# Reading an antibody interface on a Planktothrix peptidase

Let me begin with a glutamine. It sits in a loop of our target, a peptidase from an unclassified Planktothrix, and in the starting design both chains of an antibody Fv converged on it. The structures and binding changes I will describe were all computed from predicted interfaces, never measured.

The target, which may be one domain of the protein: MVINTGDVTKTLPPQVDTKVRETVAKETGVIAKDIKIVEARQQTWPDTCLGLATTDEICGQMLVPGWRVVVSDGRQTWVYRTDIQGRIIRLESSELIFNINYD

The starting antibody: VH: QVQLVQSGGEVKKPGASVKVSCKASGYTFTDGTVSWVRQAPGQGLEWMGWIAIFDGKTKYAQKVQGRVSMTIDTHTSTANMELRSLRSDDTAVYYCAKVEDDDPSEDYGKEKMVWGQGTTVTVSS VL: DVVMTQSPLSLPVTLGQPASISCRSSQSLLHYEGINFLSWFQQRPGQSPRRLIYKASTRDSGVPDRFSGSGSGTDFTLKISRVEAEDVGVYYCMQYLQLPYTFGGGTKVEIK

Computed backbone of the complex, before any changes:
């Protein structure tokens, strides 16, 4: 039986998954295996800096297919933007998950 | 099939402000960018800035920085550009242009650029 | 600002003959992923501009294949293989790598 739910999502390619986990580990010190991909969506970005240019950064204005990836270690979430192959990975935001003790 | 329809021409005095609207018909704004380009009488094209539809982030040409505001209203599928403290050398036709992905949903790779018809702004005392 | 220099300023052509327009940038436009951030636009008399080419050599959707772009770095060319009456107008190159994005001065193509 084929069910068309209308909410088809694409699974994050394994090579992008790996690169995101490595980036998070490098930038935060969290062990890569402790990082969970909470959400991944395809998103087209407005420039080569994935819409996250810092002051004076050179960013060519072209549409860049990519991913918006939400990751978590259970205590904090991070949102990263990537191009389609994970060659560029940029931090969009981070947030503590209420800083609640789960034990 | 997508059209960008701009607001009508305006005559303004120096020091006033103008708001030019750019409405997409045929679909709702969801992603891509809207650029604003102007052309003084008998002159070439000058890029003024762009706005990303996804998050409303803007980039402006330094020459108009501080005088320009660009916004997106997704409910009405309208981009707006406001230019303040008008001078006579702001007399121009103002164009909006939208860049969007023209590929099938599985792959992105081909862009399409659609232009509005232009809005003439005349600044005279 | 990156200066874009077009030549010639005026280009009279015979219908059915090729046309070639040159564009030079003051800085390299080759960047991200080996892409040249150079576009070509056509503006027919009394009309809005229309993008023909982006990334130096990629035709925009719906643009006839008689238009082609080439070049890399600082030197770029737009070619029309066989000029048609509807190709009359002004052609602009534009760099879109560094703010502010800048256009060339334009090349007026007209039928002689």
């Amino acid at each position: 039986m084929v069910i068309n739910t209308g909410d088809v999502t694409k699974t994050l390619p394994p090579q992008v998954d790996t690169k995101v986990r490595e980036t998070v580990a490098k930038e935060t010190g969290v062990i890569a295996k402790d990082i969970k991909i909470v959400e991944a969506r395809q998103q087209t970005w407005p420039d080569t800096c994935l819409g996250l240019a810092t002051t004076d950064e050179i960013c060519g204005q072209m549409l860049v297919p990519g991913w918006r990836v939400v990751v978590s270690d259970g205590r904090q979430t991070w949102v990263y933007r990537t191009d389609i192959q994970g060659r560029i990975i940029r931090l969009e935001s981070s947030e503590l998950i209420f800083n609640i003790n789960y034990d | 099939q997508v059209q960008l329809v701009q607001s009508g021409g305006e005559v303004k005095k120096p020091g006033a402000s103008v708001k030019v609207s750019c409405k997409a018909s045929g679909y709702t704004f969801t992603d891509g960018t809207v650029s604003w380009v102007r052309q003084a009488p008998g002159q070439g094209l000058e890029w003024m800035g762009w706005i990303a539809i996804f998050d409303g982030k803007t980039k402006y040409a330094q020459k108009v920085q501080g005088r320009v505001s660009m916004t997106i209203d997704t409910h009405t599928s309208t981009a707006n550009m406001e230019l303040r403290s008008l001078r006579s050398d702001d007399t121009a036709v103002y164009y909006c242009a939208k860049v969007e992905d023209d590929d099938p949903s599985e792959d992105y790779g081909k862009e399409k650029m659609v232009w509005g018809q232009g809005t003439t702004v005349t600044v005279s005392s | 600002d990156v200066v874009m220099t077009q030549s010639p300023l005026s280009l009279p052509v015979t219908l059915g003959q090729p046309a070639s327009i040159s564009c030079r940038s003051s800085q390299s436009l080759l960047h991200y992923e080996g892409i040249n951030f150079l576009s070509w636009f056509q503006q027919r008399p009394g009309q809005s501009p229309r993008r023909l080419i982006y990334k130096a050599s990629t035709r925009d959707s719906g643009v006839p294949d008689r238009f082609s772009g080439s070049g890399s770095g600082t030197d770029f060319t737009l070619k029309i293989s066989r000029v048609e009456a509807e190709d009359v107008g002004v052609y602009y190159c534009m760099q879109y790598l560094q703010l502010p994005y800048t256009f060339g001065g334009g090349t007026k193509v007209e039928i002689k």

H: marks the antibody's heavy chain, L: its light chain, and unprefixed residues belong to the target. Numbering runs sequentially along each chain.

Our glutamine, Gln61, was met by H:Ser35, H:Trp50, L:Tyr96 and L:Tyr101. Its loop also offered the nonpolar side chains of Ile58, Met62 and Leu63. Nearby, the heavy chain covered Pro46 and formed a salt bridge with Arg81. Each step was made on the best design so far and compared with it.

## Step 1: H:Y108W, L:E33Y and L:Y101L

We started with three mutations. H:Tyr108 grazed Pro65, L:Glu33 formed a salt bridge with Arg87, and L:Tyr101 lay against Gln61 while hydrogen bonding to the Cys59 backbone.

Our model estimated that the trio left binding about the same, so it was set aside. The tryptophan covered Thr48, Met62, Val64 and Ile88, the new tyrosine met Ile88, and the leucine stayed on Gln61. Added nonpolar contact may have offset the lost polar bonds.

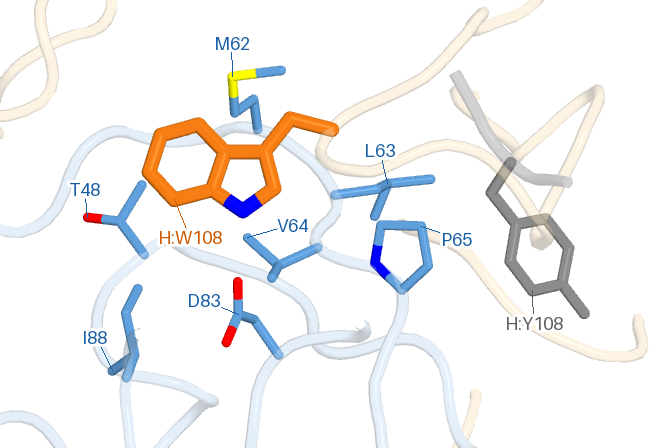
H:Y108W near Thr48, Met62, Val64 and Ile88, with the old side chain gray, the new one orange and target residues blue. These views use one predicted model apiece and draw its polar contacts as dashes; only those that persist from model to model count as bonds in the text.

## Step 2: H:D107E

Next, H:Asp107 in CDR-H3, which had no steady target contact, was lengthened to glutamate.

For this variant, the interface was predicted to bind no differently, and the aspartate stayed. Neighboring H:Tyr108 picked up Ile84, but the glutamate found no lasting partner, which probably explains the tie.

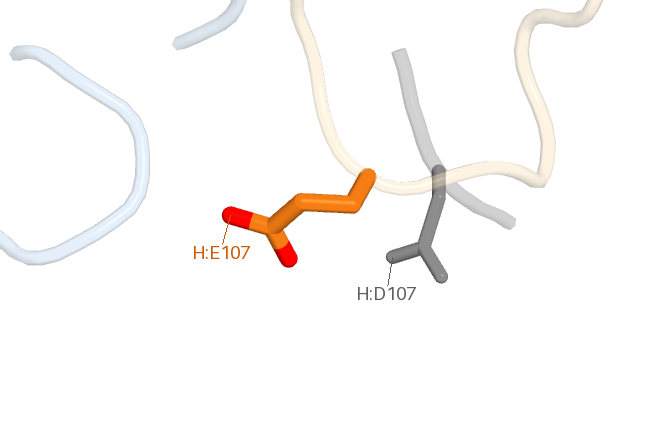
H:D107E, with no target residue close enough to be drawn.

## Step 3: H:Y108N, L:Y32R and L:F37L

Here three aromatic rings were replaced. H:Tyr108 only brushed Pro65, but in CDR-L1, L:Tyr32 covered Thr48, Met62 and Ile88 and hydrogen bonded to Asp83, while L:Phe37 rested on Thr48, Gly60 and Met62.

The way I see it, the prediction was a large loss for binding, and the set was dropped. The complex could not be placed reliably. Stripping several rings from around Met62 may have been too much, but I cannot blame any one mutation.

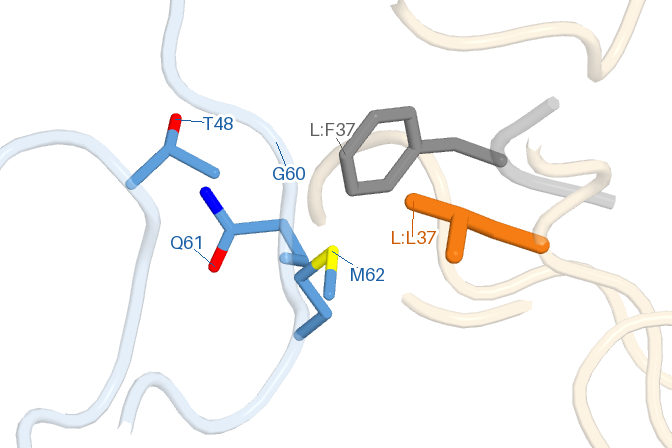
L:F37L with Thr48, Gly60, Gln61 and Met62.

## Step 4: L:H31D

Staying in CDR-L1, we come to L:His31, which leaned on Ile58 and was changed to aspartate.

When introduced into this binder, L:H31D severely impaired predicted binding and was rejected. No trustworthy pose emerged, so I can only guess why: a carboxylate may be costly to bury beside isoleucine, or the histidine may have helped shape its own loop.

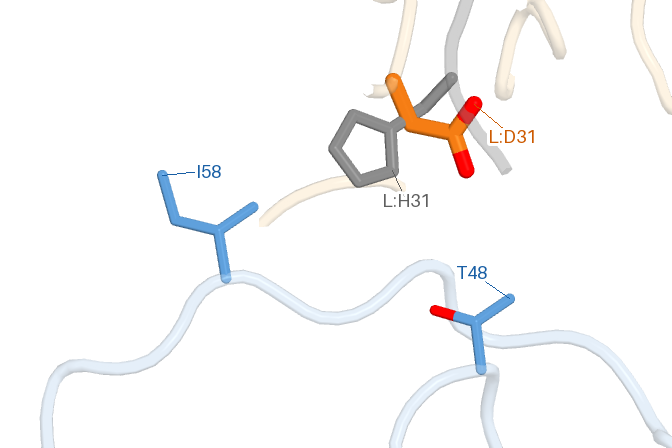
L:H31D with Thr48 and Ile58.

## Step 5: H:Y108P, L:F37G and L:Y96E

This set again changed H:Tyr108, at the edge of Pro65, and L:Phe37, over Thr48, Gly60 and Met62. It also replaced L:Tyr96 in CDR-L3, which packed against Gln61 and shared a backbone-to-backbone hydrogen bond with it.

Carrying these mutations, the binder was predicted to be far weaker than the best design so far, and we left them behind. The pose was too uncertain to read. Proline restricts a backbone, glycine loosens it, and glutamate brings charge, so any or all could have contributed.

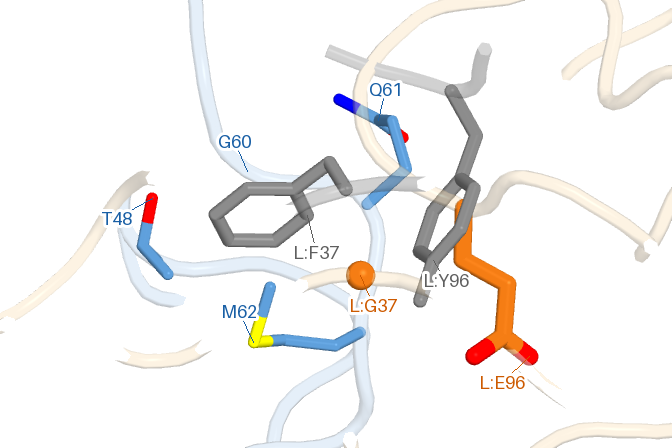
L:F37G and L:Y96E with Thr48, Gly60, Gln61 and Met62.

## Step 6: H:V99K, H:E100Q and H:D107E

Now to CDR-H3, where H:Val99 touched Leu63, H:Glu100 barely reached it, and H:Asp107 had no steady partner.

Against the best design so far, the computed verdict was better binding, and all three mutations were carried forward. The lysine kept the Leu63 contact and hydrogen bonded to the Gln61 backbone, while the glutamine remained marginal. H:Glu107 now met Ile84 and formed a salt bridge with Arg87.

Lysine seems well suited here, with a nonpolar stem for leucine and an amine for a backbone carbonyl. Still, it was never tested separately, and we know only that H:D107E had not been enough alone.

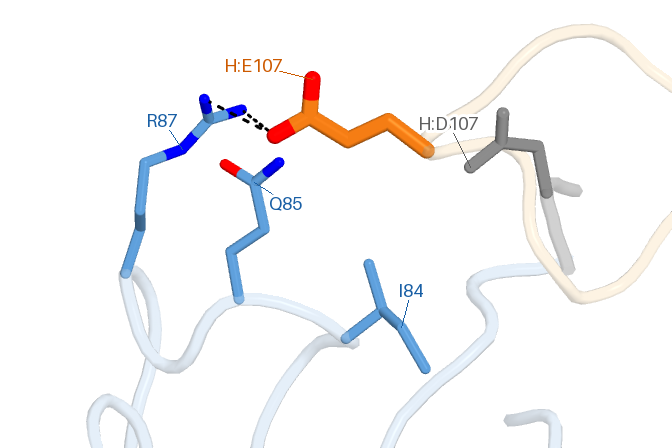
H:D107E with Ile84, Gln85 and Arg87.

## Step 7: H:P104I

Further along that loop, H:Pro104 skimmed Gln42, Pro65 and Ile84.

Our model estimated that isoleucine there did not change binding, so proline remained. The new side chain made no steady contact, suggesting that this position contributed little.

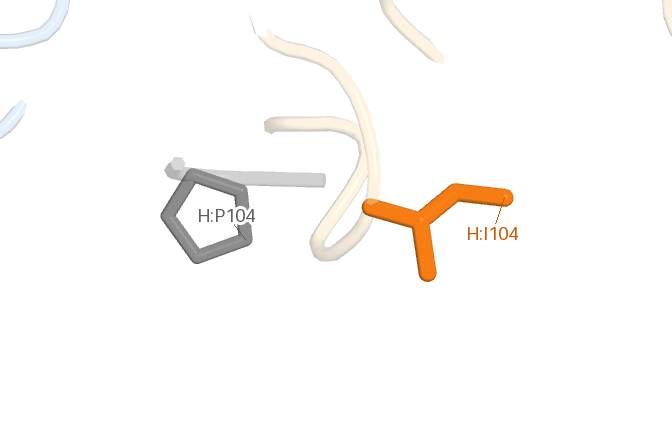
H:P104I, with no target residue near enough to show.

## Step 8: L:Y101T

By this point, L:Tyr101 in CDR-L3 only packed against Gln61. It was shortened to threonine.

For the L:Y101T variant, the interface was predicted to bind better, and it became the best design so far. Threonine kept the Gln61 contact, and elsewhere H:Glu107 gained Gln85. A small polar residue may fit more comfortably beside the glutamine, though the contacts hardly explain the gain. Leucine, tried only in a combination that tied, cannot settle the question.

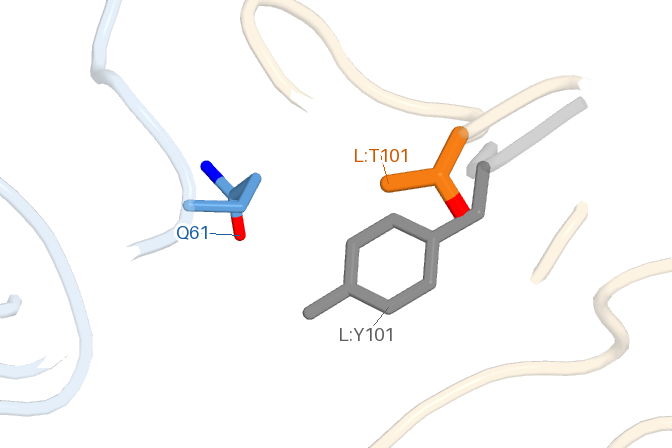
L:Y101T beside Gln61.

## Step 9: H:E111D

H:Glu111, in CDR-H3, lay against Leu63 and hydrogen bonded to its backbone. Aspartate kept the charge on a shorter arm.

I read the prediction as a non-event for binding, and glutamate was retained. Aspartate still touched Leu63 but lost the hydrogen bond, while H:Glu107 let go of Gln85 and Arg87. Apparently those contacts were dispensable.

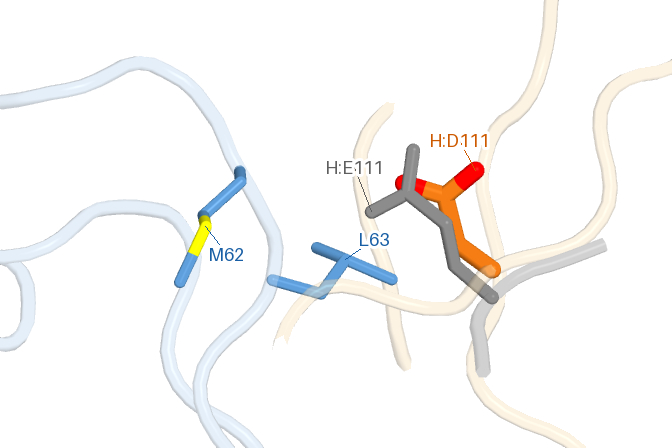
H:E111D with Met62 and Leu63.

## Step 10: H:E106Q

This mutation removed the charge from H:Glu106, a CDR-H3 residue just within reach of Pro65.

Introduced into the binder, it had no appreciable effect on predicted binding and was not kept. Glutamine made no stable contact, so the charge probably mattered little at this fringe.

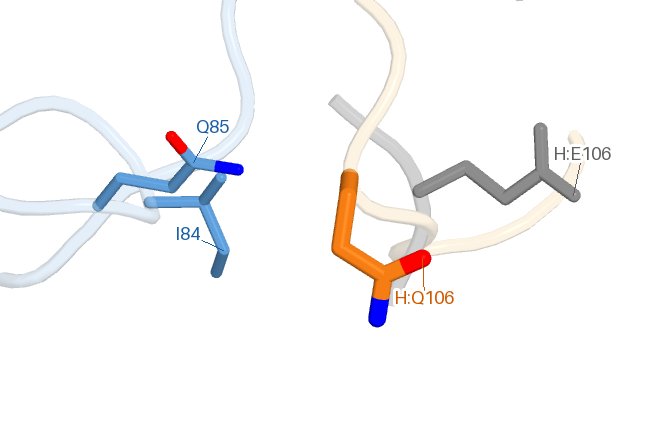
H:E106Q with Ile84 and Gln85.

## Step 11: L:Y32Q

Back in CDR-L1, L:Tyr32, now resting on Thr48 and Ile88, was exchanged for glutamine.

With L:Y32Q, the binder was essentially unchanged in modelled binding, and tyrosine stayed. Glutamine held neither contact, so the ring seemed expendable on its own in this background.

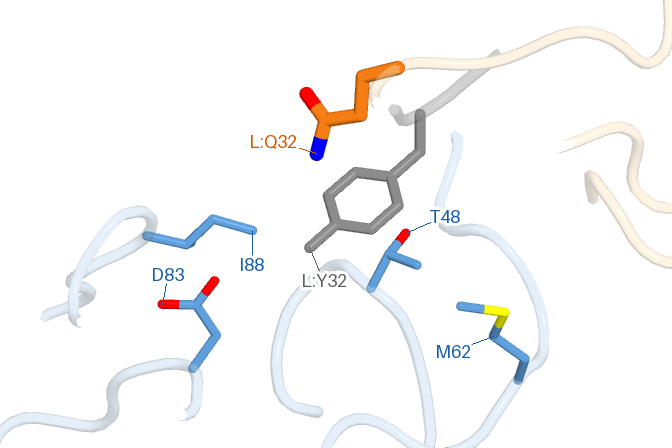
L:Y32Q with Thr48, Met62, Asp83 and Ile88.

## Step 12: H:T33N

In CDR-H1, H:Thr33 sat against Pro46, and asparagine took its place.

The computed comparison came out worse, so we kept threonine. Asparagine only grazed Pro46 and Leu63, and the H:Glu107 salt bridge to Arg87 disappeared. Since that bridge had been lost harmlessly in step 9, I suspect the local fit: threonine's methyl group suits a proline ring better than a polar amide does.

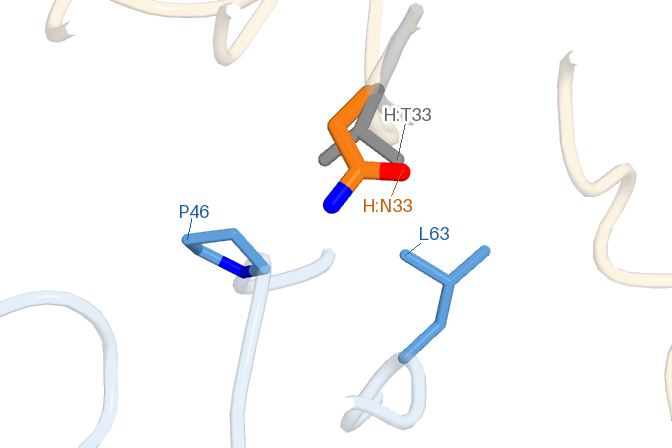
H:T33N with Pro46 and Leu63.

## Step 13: L:F37D

L:Phe37 was now changed by itself, from a ring covering Thr48, Gly60 and Met62 to a small acid.

Our model estimated about the same binding, and the mutation was not adopted. Aspartate scarcely reached Met62. L:Ile35 lost Met62, L:His31 lost Ile58 and H:Glu107 lost Gln85, while L:Tyr96 moved onto Met62, perhaps compensating.

That tempers our earlier readings. Losing this ring need not explain steps 3 and 5, and losing the Ile58 contact probably does not explain step 4 by itself.

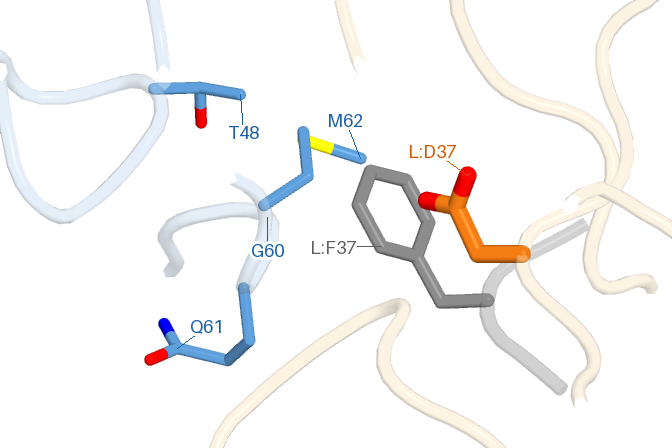
L:F37D with Thr48, Gly60, Gln61 and Met62.

## Step 14: H:E111R

We returned to H:Glu111, with its packing and backbone hydrogen bond at Leu63, and reversed the charge.

For this variant, the interface was expected to bind worse, and it was discarded. Arginine still touched Leu63, and both it and H:Asp31 hydrogen bonded to Thr44. However, H:Lys99 lost its bond to the Gln61 backbone, and H:Glu107 lost Gln85 and Arg87. Given that aspartate was tolerated, I infer that a bulky positive residue unsettled the lysine.

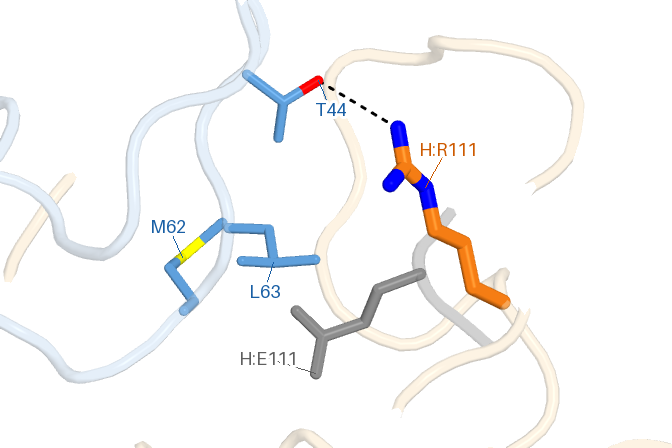
H:E111R with Thr44, Met62 and Leu63.

## Step 15: H:Y108E

H:Tyr108 had by now settled onto Met62 and Val64, with a hydrogen bond to Asp83. It was replaced by glutamate.

As I see it, the predicted result was neutral for binding, so tyrosine stayed. Glutamate had no persistent contact, while H:Phe54 gained one with Ile3. The tyrosine looked well engaged, yet it apparently supplied little that was irreplaceable.

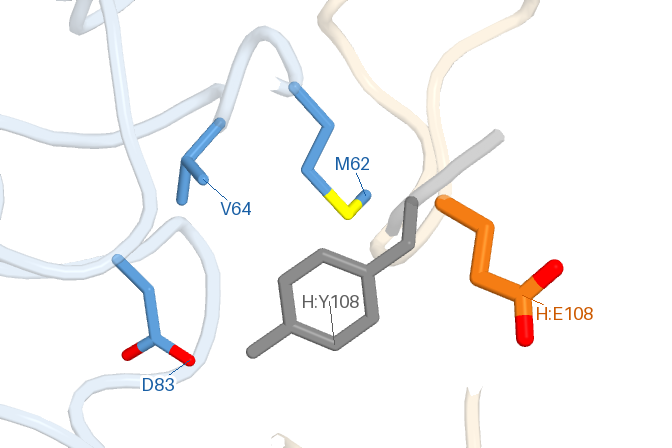
H:Y108E with Met62, Val64 and Asp83.

## Step 16: H:D101L

H:Asp101, in CDR-H3, touched Thr44 and hydrogen bonded to it. Leucine offered a similar shape without the charge.

When introduced into this binder, H:D101L improved predicted binding and was kept. Leucine packed against Thr44, Leu63 and Pro65, while H:Asp31 took over hydrogen bonding to Thr44. The likely reason is that this largely nonpolar patch preferred a hydrocarbon, and the threonine still had a polar partner.

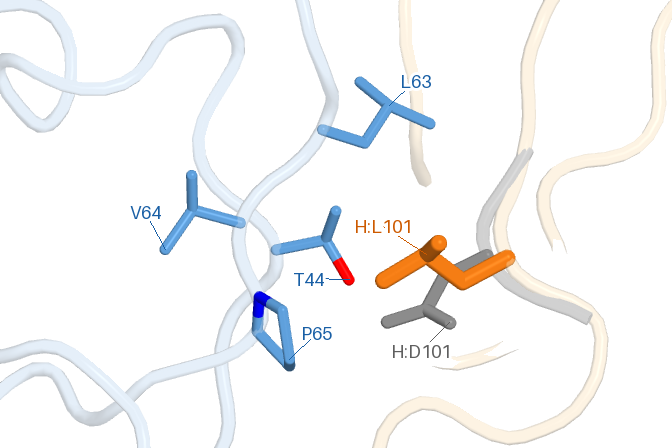
H:D101L with Thr44, Leu63, Val64 and Pro65.

## The resulting design

The best design overall carried H:V99K, H:E100Q, H:D101L, H:D107E and L:Y101T. It was predicted to bind far better than the start, with a confidently modelled interface.

Its sequence: VH: QVQLVQSGGEVKKPGASVKVSCKASGYTFTDGTVSWVRQAPGQGLEWMGWIAIFDGKTKYAQKVQGRVSMTIDTHTSTANMELRSLRSDDTAVYYCAKKQLDDPSEEYGKEKMVWGQGTTVTVSS VL: DVVMTQSPLSLPVTLGQPASISCRSSQSLLHYEGINFLSWFQQRPGQSPRRLIYKASTRDSGVPDRFSGSGSGTDFTLKISRVEAEDVGVYYCMQYLQLPTTFGGGTKVEIK

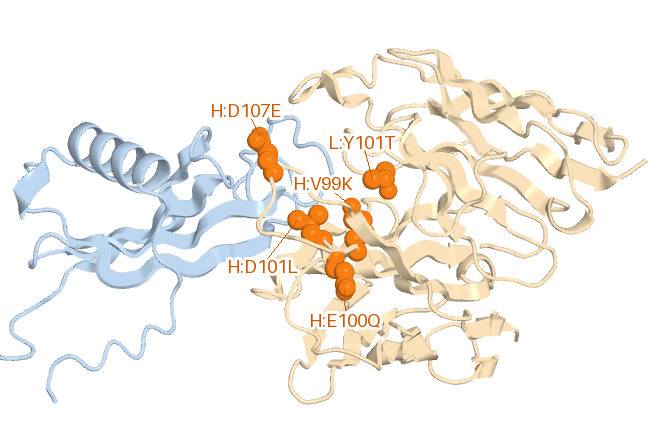
The whole final complex, with the target pale blue, the binder pale orange and side chains that differ from the start as orange spheres.

## What this target wants

So let me return to Gln61. The predictions favor surrounding it, with H:Trp50 hydrogen bonding to it, H:Lys99 and L:Tyr96 engaging its backbone, and L:Leu99 and a small L:Thr101 alongside. Of these, only the threonine's benefit was isolated.

They also favor nonpolar contact on the neighboring surfaces: H:Leu101 against Thr44, Leu63 and Pro65, and H:Thr33 against Pro46. Either acid served at H:111, and histidine is the safer choice at L:31. CDR-H2 held Pro46, Gln43, Trp45, Gly51 and Arg81 at both start and finish, but was never mutated, so its preferences remain open.

The predictions argue against aspartate at L:31, asparagine at H:33 and arginine at H:111. Single changes at H:104, H:106, H:108, L:32 and L:37 were tolerated, but both sets that removed several aromatic rings fared very badly, albeit in an earlier background. Around Met62, the predictions favor keeping most of that aromatic cover in place.